Designing a nanobody against Mycoplasma genitalium MG115

The starting design is a nanobody (VHH) that sits against two helix ends and the neighbouring loops of its target, protein MG115 from Mycoplasma genitalium. All structures here are computed models, and all outcomes are predictions drawn from them, not measurements.

Target sequence: MFANLIAEKLQKLQLSVATAESVTGGLLAHCLTSIDGASNYFNGGVIAYNNQVKINLLNVQSSTIANHGAVSSFCAREMAVGVKQKFQADVGIACSGIAGSKAVENKAIGLLFFCIIIGNKAYDFEFEMNQNNRKDNIELFTNKILESFHYLLTKLA

Starting binder sequence: QLQLVESGGGLVQAGGSMRLSCAASRNADIVRAGWHRQAPGKQRELVAKIVRDIINYADSVKGRFTISRDNTKNTVYLQMNSLKVEDTAVYYCAALEKTENTPYWGQGTQVTVSS

Computed backbone of the complex, before any changes:
Amino acid sequence: MFANLIAEKLQKLQLSVATAESVTGGLLAHCLTSIDGASNYFNGGVIAYNNQVKINLLNVQSSTIANHGAVSSFCAREMAVGVKQKFQADVGIACSGIAGSKAVENKAIGLLFFCIIIGNKAYDFEFEMNQNNRKDNIELFTNKILESFHYLLTKLA
Amino acid sequence: QLQLVESGGGLVQAGGSMRLSCAASRNADIVRAGWHRQAPGKQRELVAKIVRDIINYADSVKGRFTISRDNTKNTVYLQMNSLKVEDTAVYYCAALEKTENTPYWGQGTQVTVSS
Repeated sequence: MFANLIAEKLQKLQLSVATAESVTGGLLAHCLTSIDGASNYFNGGVIAYNNQVKINLLNVQSSTIANHGAVSSFCAREMAVGVKQKFQADVGIACSGIAGSKAVENKAIGLLFFCIIIGNKAYDFEFEMNQNNRKDNIELFTNKILESFHYLLTKLA
Repeated sequence: QLQLVESGGGLVQAGGSMRLSCAASRNADIVRAGWHRQAPGKQRELVAKIVRDIINYADSVKGRFTISRDNTKNTVYLQMNSLKVEDTAVYYCAALEKTENTPYWGQGTQVTVSS
């Protein structure tokens, strides 16, 4: 389980994490907090499920959404910056994507953008896979984010 | 075994500056290094830490103290400016080697700030 390995690394390094979730709806935070001792590394998160929340709480620029859409690498990065700042965390993780049965913004179902910021370094990711089931897509997205975060932590330590 | 040796402590007047050094006994891949302090009758508290290039400070020292690392000398520094009487403590260096799960600690160096 990536969440267990992530928790071990975060506690060893004494690094803190905050999350901003759109498509995953809280599942990323749930996985990260499912480990005993999560209060040592998890500062909190925002479920930024609509554009106004992204703008008001996370300081996503309205022009970013207008020009690129909320499902974009630009929006995911701004969400990660915003949540990292808001929670004063060492790591900010944010995601935006399409898990349901309807395409949005002329973008495919199964599309995921996420950003992981560790200290001052930002890592942008794009992932696409549709399992033809909303719940399965959300779980797949969450696992991909956790896998990528674990990989980046392994490179630190 | 990794040994950590602190130096640079002593007596300083309030408002003054002091630099602490922590030298490691060998080359080591240190993933987390930091400074802690303990005033008489108080618990040991974190002052500053560095994880690769990620730096954190205790609120009480932000803007006054700077942690840095020179990997070529296997040494971690704490630059302390605008010192206050409440900064008086024994300062301990800690370093976590990549292969270990618990840090090594130095023996401590006394910093005394007089009014």

Numbering runs sequentially along each chain, not by an antibody scheme. In the binder's CDR1, V31 rests on target L13 and A157, while R32 lies along target L13 and Q14 and hydrogen-bonds to the K12 backbone. In CDR2, K49 and R52 bond to the backbones of target Q14 and L156, N56 bonds to target D90, and V51 and I54 both touch target L15. In CDR3, L96, K98 and E100 gather around target K12. Each trial is compared with the baseline, the best design so far.

Trial 1. Problem: What does R32F do in CDR1? Solution: The predicted effect is strongly negative. Phenylalanine still touches target Q14 but gives up arginine's contact with L13 and its hydrogen bond to the K12 backbone. Binder I54 also leaves target L15 and D90. A rigid ring may fit this edge poorly, and a new salt bridge from binder K49 to target D90 does not compensate.

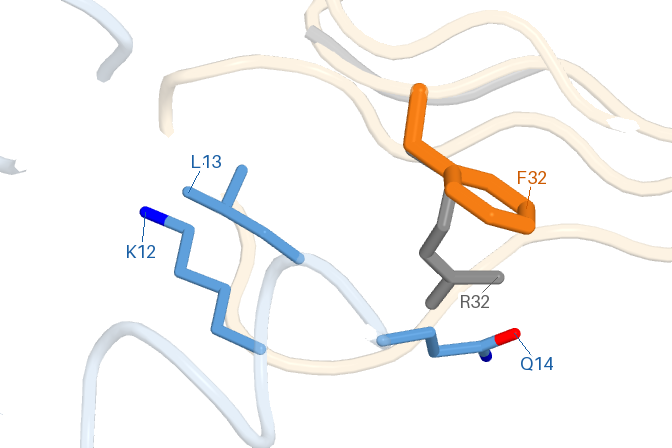
R32F beside target K12, L13 and Q14, with the old side chain gray, the new one orange and target residues blue. Each close-up shows one of several predicted models, with close polar atoms joined by dashes; the discussion ignores those that don't recur across predictions.

Trial 2. Problem: How does the binder fare with R52V+E100D? Solution: The pair is predicted to be deleterious. Valine stays against target L156, but its side chain cannot donate arginine's hydrogen bond to that backbone. Binder position 100 loses its backbone bond to target K12 and now only grazes it. Either loss could be responsible.

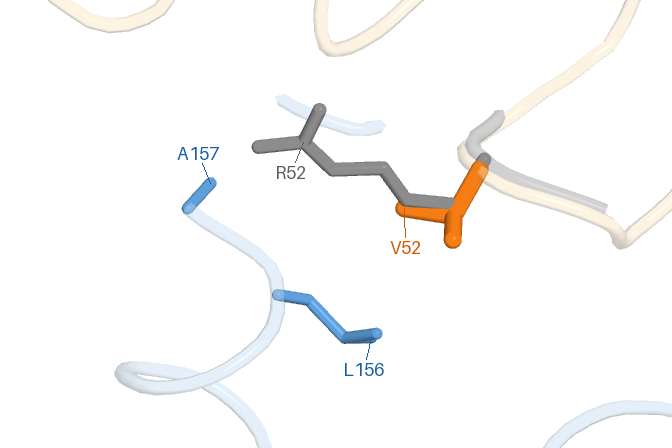
R52V near target L156 and A157.

Trial 3. Problem: What follows from N56F+N101T? Solution: The predicted effect is negative. Binder position 56 trades a hydrogen bond to target D90 for ring contacts with L15, D90, I118 and G119, and position 101 loses a faint touch on target K12. Meanwhile binder V31 leaves target L13 and A157, and binder R32 leaves L13, suggesting that the gain in CDR2 comes at a cost to CDR1.

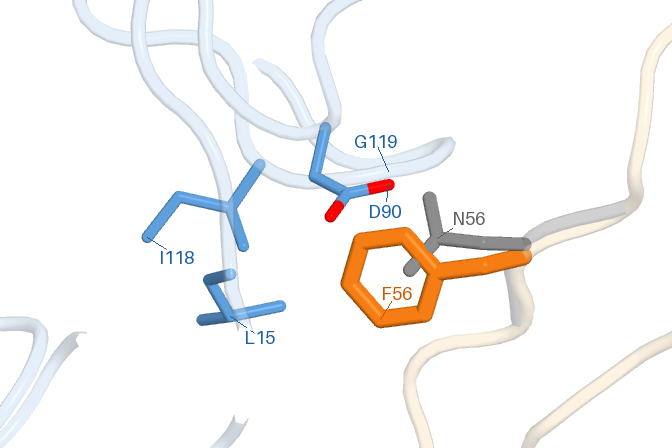
N56F among target L15, D90, I118 and G119, with the old binder laid onto the new pose.

Trial 4. Problem: What happens when K98E reverses a charge in CDR3? Solution: The change is predicted to be deleterious. The bond to target K12 survives, as it uses the binder's backbone, but the contact with target A157 goes. Binder R32 also loses its hold on target K12 and L13. Since A157 ends the target chain, its terminal carboxylate may make an acidic neighbour unwelcome.

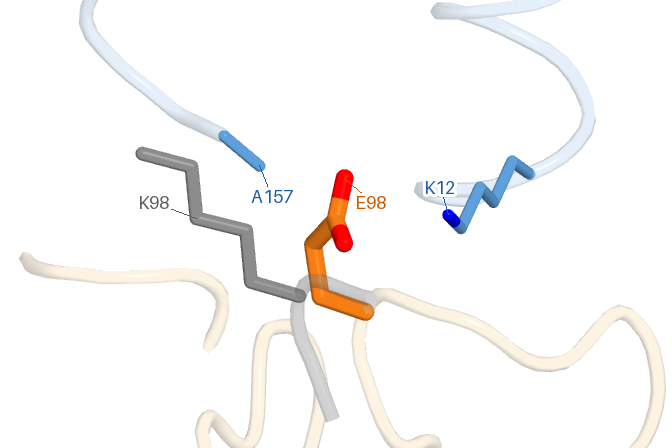
K98E with target K12 and A157.

Trial 5. Problem: What is the effect of R52G+K98Y? Solution: It is predicted to be negative. Tyrosine preserves both of lysine's contacts, with target K12 and A157. Glycine loses the packing and hydrogen bond that arginine makes at target L156, and binder V51 slips off target L13. This points toward position 52, although neither change is tested alone.

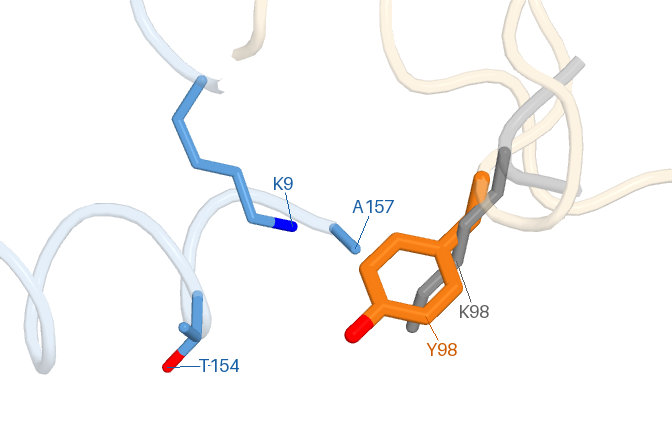
K98Y near target K9, T154 and A157.

Trial 6. Problem: What does N56F do by itself? Solution: It is predicted to be deleterious. The ring covers target L15, D90 and G119 in place of the hydrogen bond to D90, and binder K49 gains a salt bridge to that aspartate. However, binder V31 leaves target L13 and A157, and binder R32 loses its bond to target K12. The ring seems to favor a pose that suits this CDR1 poorly.

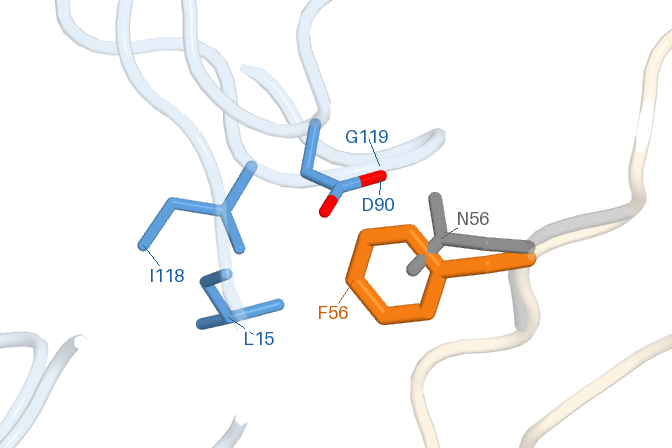
N56F beside target L15, D90, I118 and G119, with the old binder superimposed on the new pose.

Trial 7. Problem: How does R32Q, polar but uncharged, compare with the baseline? Solution: The predicted effect is strongly negative. Arginine touches target K12, L13 and Q14, but the glutamine variant cannot be placed reliably on the target, so there are no new contacts to explain the result.

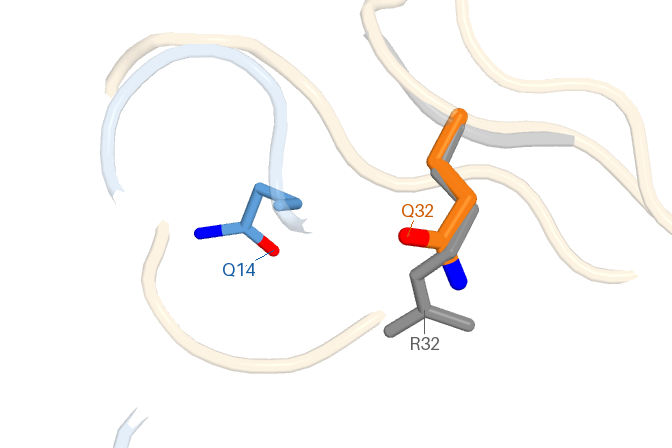
R32Q near target Q14, with the old binder overlaid on the new pose.

Trial 8. Problem: What comes of R52I+N56H? Solution: Together they are predicted to be deleterious. Histidine keeps the hydrogen bond to target D90. Isoleucine touches target L156 and A157 but lacks arginine's bond to the L156 backbone. All three replacements of binder R52 lose that bond, which suggests it matters, though each comes with a second change.

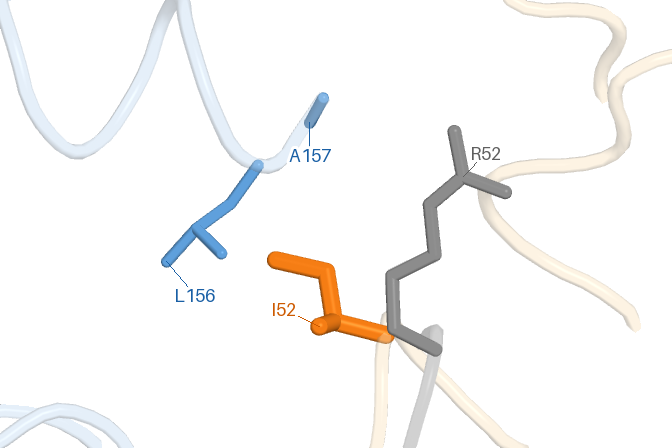
R52I beside target L156 and A157.

Trial 9. Problem: How does R32L+N56F fare? Solution: The predicted effect is positive, and this design becomes the baseline. Leucine keeps only the target Q14 contact of the three that arginine makes. Phenylalanine again exchanges a hydrogen bond for contact with target L15, D90 and G119, while binder K49, V51 and I54 gain contacts with target D90, L156 and K121, respectively. Because N56F alone is unfavorable, R32L makes the difference in this setting. Perhaps leucine, with no charged tip to satisfy, better tolerates the pose that comes with the ring.

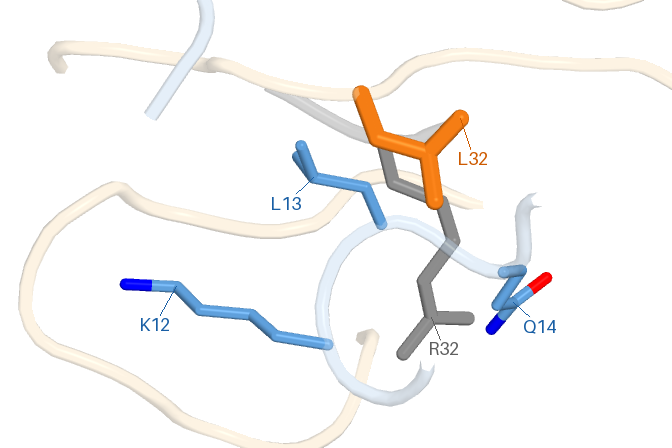
R32L with target K12, L13 and Q14.

Trial 10. Problem: What does I55T do in CDR2? Solution: It is predicted to be beneficial and is carried forward. Isoleucine only brushes target N120, and threonine lightly touches both G119 and N120. Elsewhere, binder V31 regains target L13 and A157, and binder I54 settles on target G119. A small polar side chain may suit this loop better, but such faint direct contacts leave the reason uncertain.

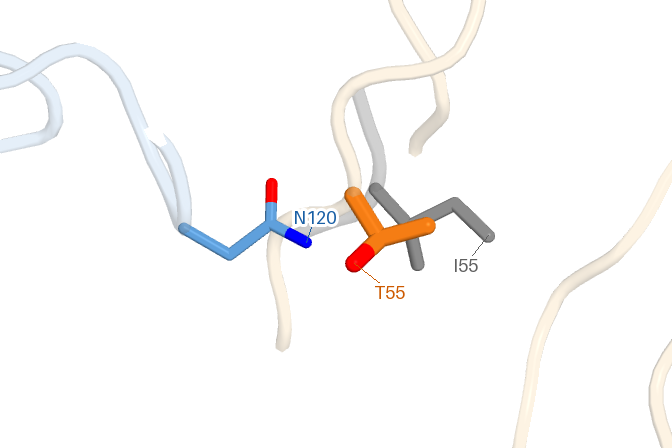
I55T next to target N120.

Trial 11. Problem: What results from the conservative pair K49R+T55S? Solution: The predicted effect is strongly negative. Arginine reproduces lysine's bond to the target Q14 backbone and its salt bridge with D90. Serine loses threonine's light touch on target G119 and N120, while binder I54 leaves target G119 and L156. A bulkier cation or a missing methyl group could unsettle CDR2, and this trial cannot separate the two.

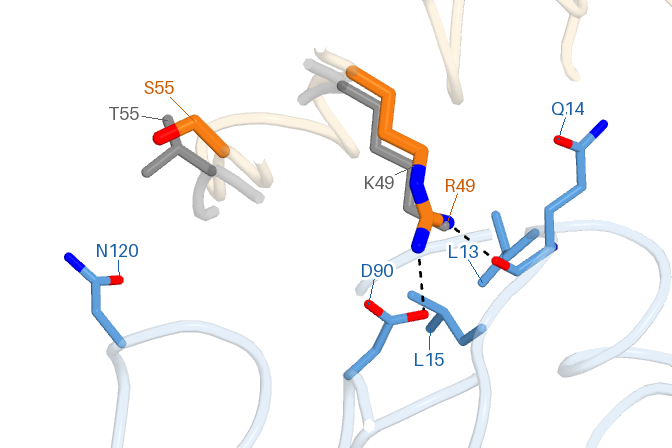
K49R+T55S with target L13, Q14, L15, D90 and N120.

Trial 12. Problem: How does the design respond to V31I+L96E? Solution: The pair is predicted to be strongly deleterious. Binder position 31 shifts from target L13 and A157 to K12. Glutamate replaces leucine's packing against target K12 with a salt bridge, and adds a hydrogen bond to Q14. Binder L32 and I54 lose target L13 and G119, respectively. The new polar bonds may not repay the lost packing and the cost of stripping water from a charge.

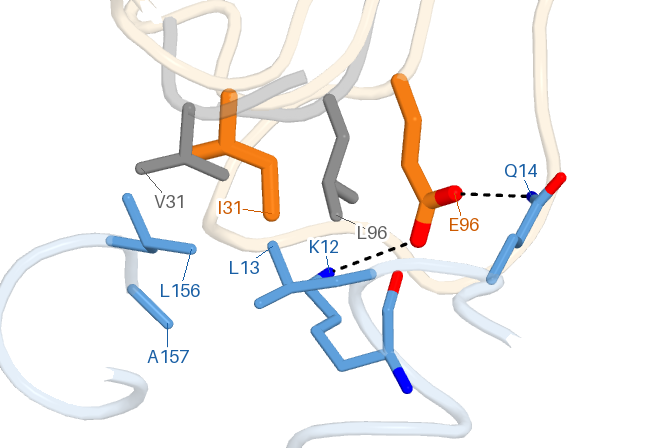
V31I+L96E among target K12, L13, Q14, L156 and A157.

Trial 13. Problem: What happens with K49H? Solution: Its predicted effect is strongly negative. Lysine links the target Q14 backbone and the D90 carboxylate, whereas histidine merely rests against Q14. Binder V31 and V51 also lose target L13. Shorter and mostly uncharged, histidine probably cannot serve both polar partners.

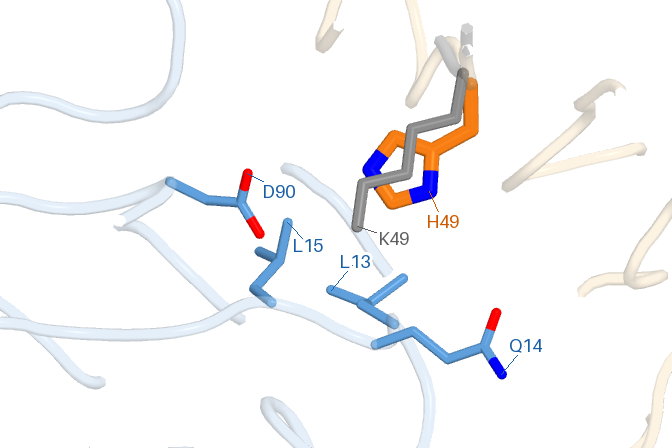
K49H near target L13, Q14, L15 and D90.

Trial 14. Problem: What does shortening a CDR3 side chain with K98S do? Solution: The change is predicted to be neutral, and the baseline keeps lysine. Serine makes the same backbone hydrogen bond to target K12, which evidently needs no long side chain. Binder R52 gains a bond to the target A157 backbone while CDR1 loses some packing, and these shifts may offset each other.

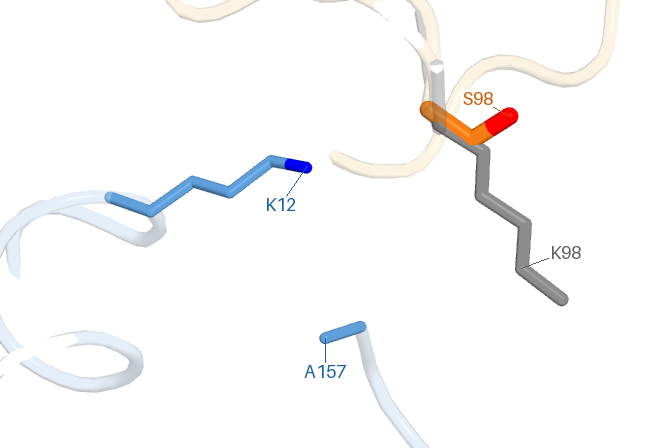
K98S beside target K12 and A157.

Trial 15. Problem: What is the outcome of V51I+N101T? Solution: The pair is predicted to be beneficial, and both changes join the baseline. Isoleucine keeps valine's contacts with target L13 and L156 and also reaches L15. Threonine gives up a marginal contact with target K12, and binder V31 leaves target L13 and A157. Fuller packing among the three leucines is a plausible reason, but V51I is not tested alone.

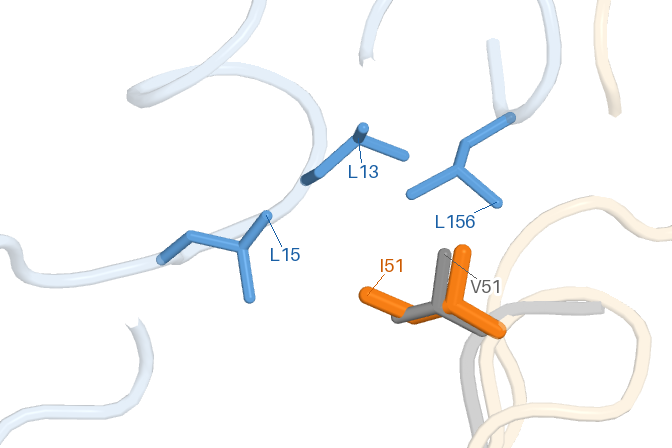
V51I among target L13, L15 and L156.

Trial 16. Problem: What happens when F56N brings back the starting residue? Solution: The predicted effect is strongly negative, so phenylalanine stays. Asparagine touches and hydrogen-bonds to target D90 but loses the ring's contacts with L15, I118 and G119. A new bond from binder D59 to target Q88 does not make up for this. In a design carrying L32, broad nonpolar contact here appears to be worth more than the hydrogen bond.

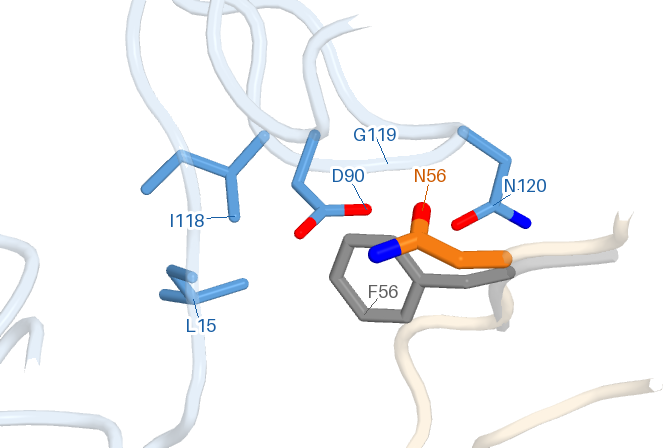
F56N with target L15, D90, I118, G119 and N120.

Trial 17. Problem: How does F56Y+L96R fare? Solution: It is predicted to be strongly deleterious. In the baseline, binder F56 covers the patch around target L15 and D90, and binder L96 leans on target K12. The variant has no dependable pose, so contacts cannot explain the result. A crowded hydroxyl, or a positive charge beside K12, remains a guess.

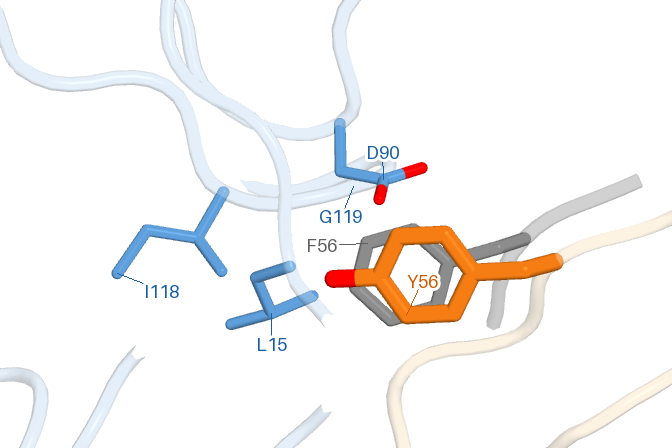
F56Y near target L15, D90, I118 and G119.

The best design overall is that of trial 15, which carries R32L+V51I+I55T+N56F+N101T. Relative to the start, the predicted effect is strongly positive, and the interface is modelled with confidence.

Final binder sequence: QLQLVESGGGLVQAGGSMRLSCAASRNADIVLAGWHRQAPGKQRELVAKIIRDITFYADSVKGRFTISRDNTKNTVYLQMNSLKVEDTAVYYCAALEKTETTPYWGQGTQVTVSS

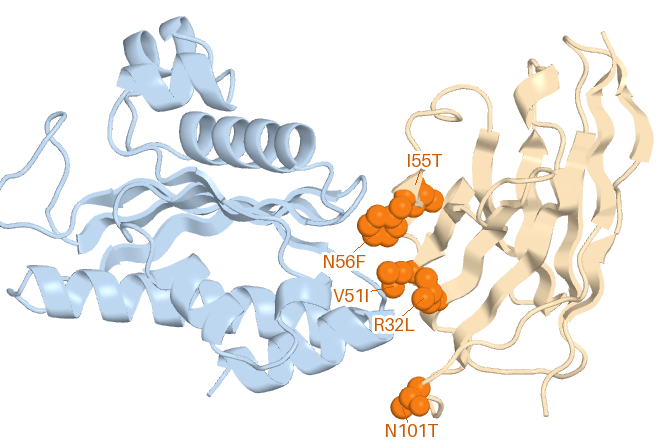
The whole final complex, with the target pale blue, the binder pale orange and side chains that differ from the start as orange spheres.

The predictions favor an interface carried by CDR2. Binder I51 supplies an aliphatic side chain among target L13, L15 and L156, and binder F56 lays a ring over target L15, D90, I118 and G119. Binder I54 extends this nonpolar surface to target K121 and L156. Polar anchors surround it: lysine at binder position 49 for target D90 and the Q14 backbone, arginine at 52 for the target L156 backbone, and threonine at 55, which hydrogen-bonds to target N120 in the final model.

Outside CDR2, the predictions favor leucine at binder position 32, against target L13 and Q14, as a partner to binder F56. They also favor keeping binder L96 against target K12, while position 98 bonds through its backbone and accepts serine. The single changes to avoid, in the backgrounds tested, are R32F, R32Q, K49H and K98E, along with N56F while R32 remains and F56N in the final design. Replacing R52, putting a charge at 96 and making K49R or T55S also look unfavorable, though that evidence comes only from paired changes.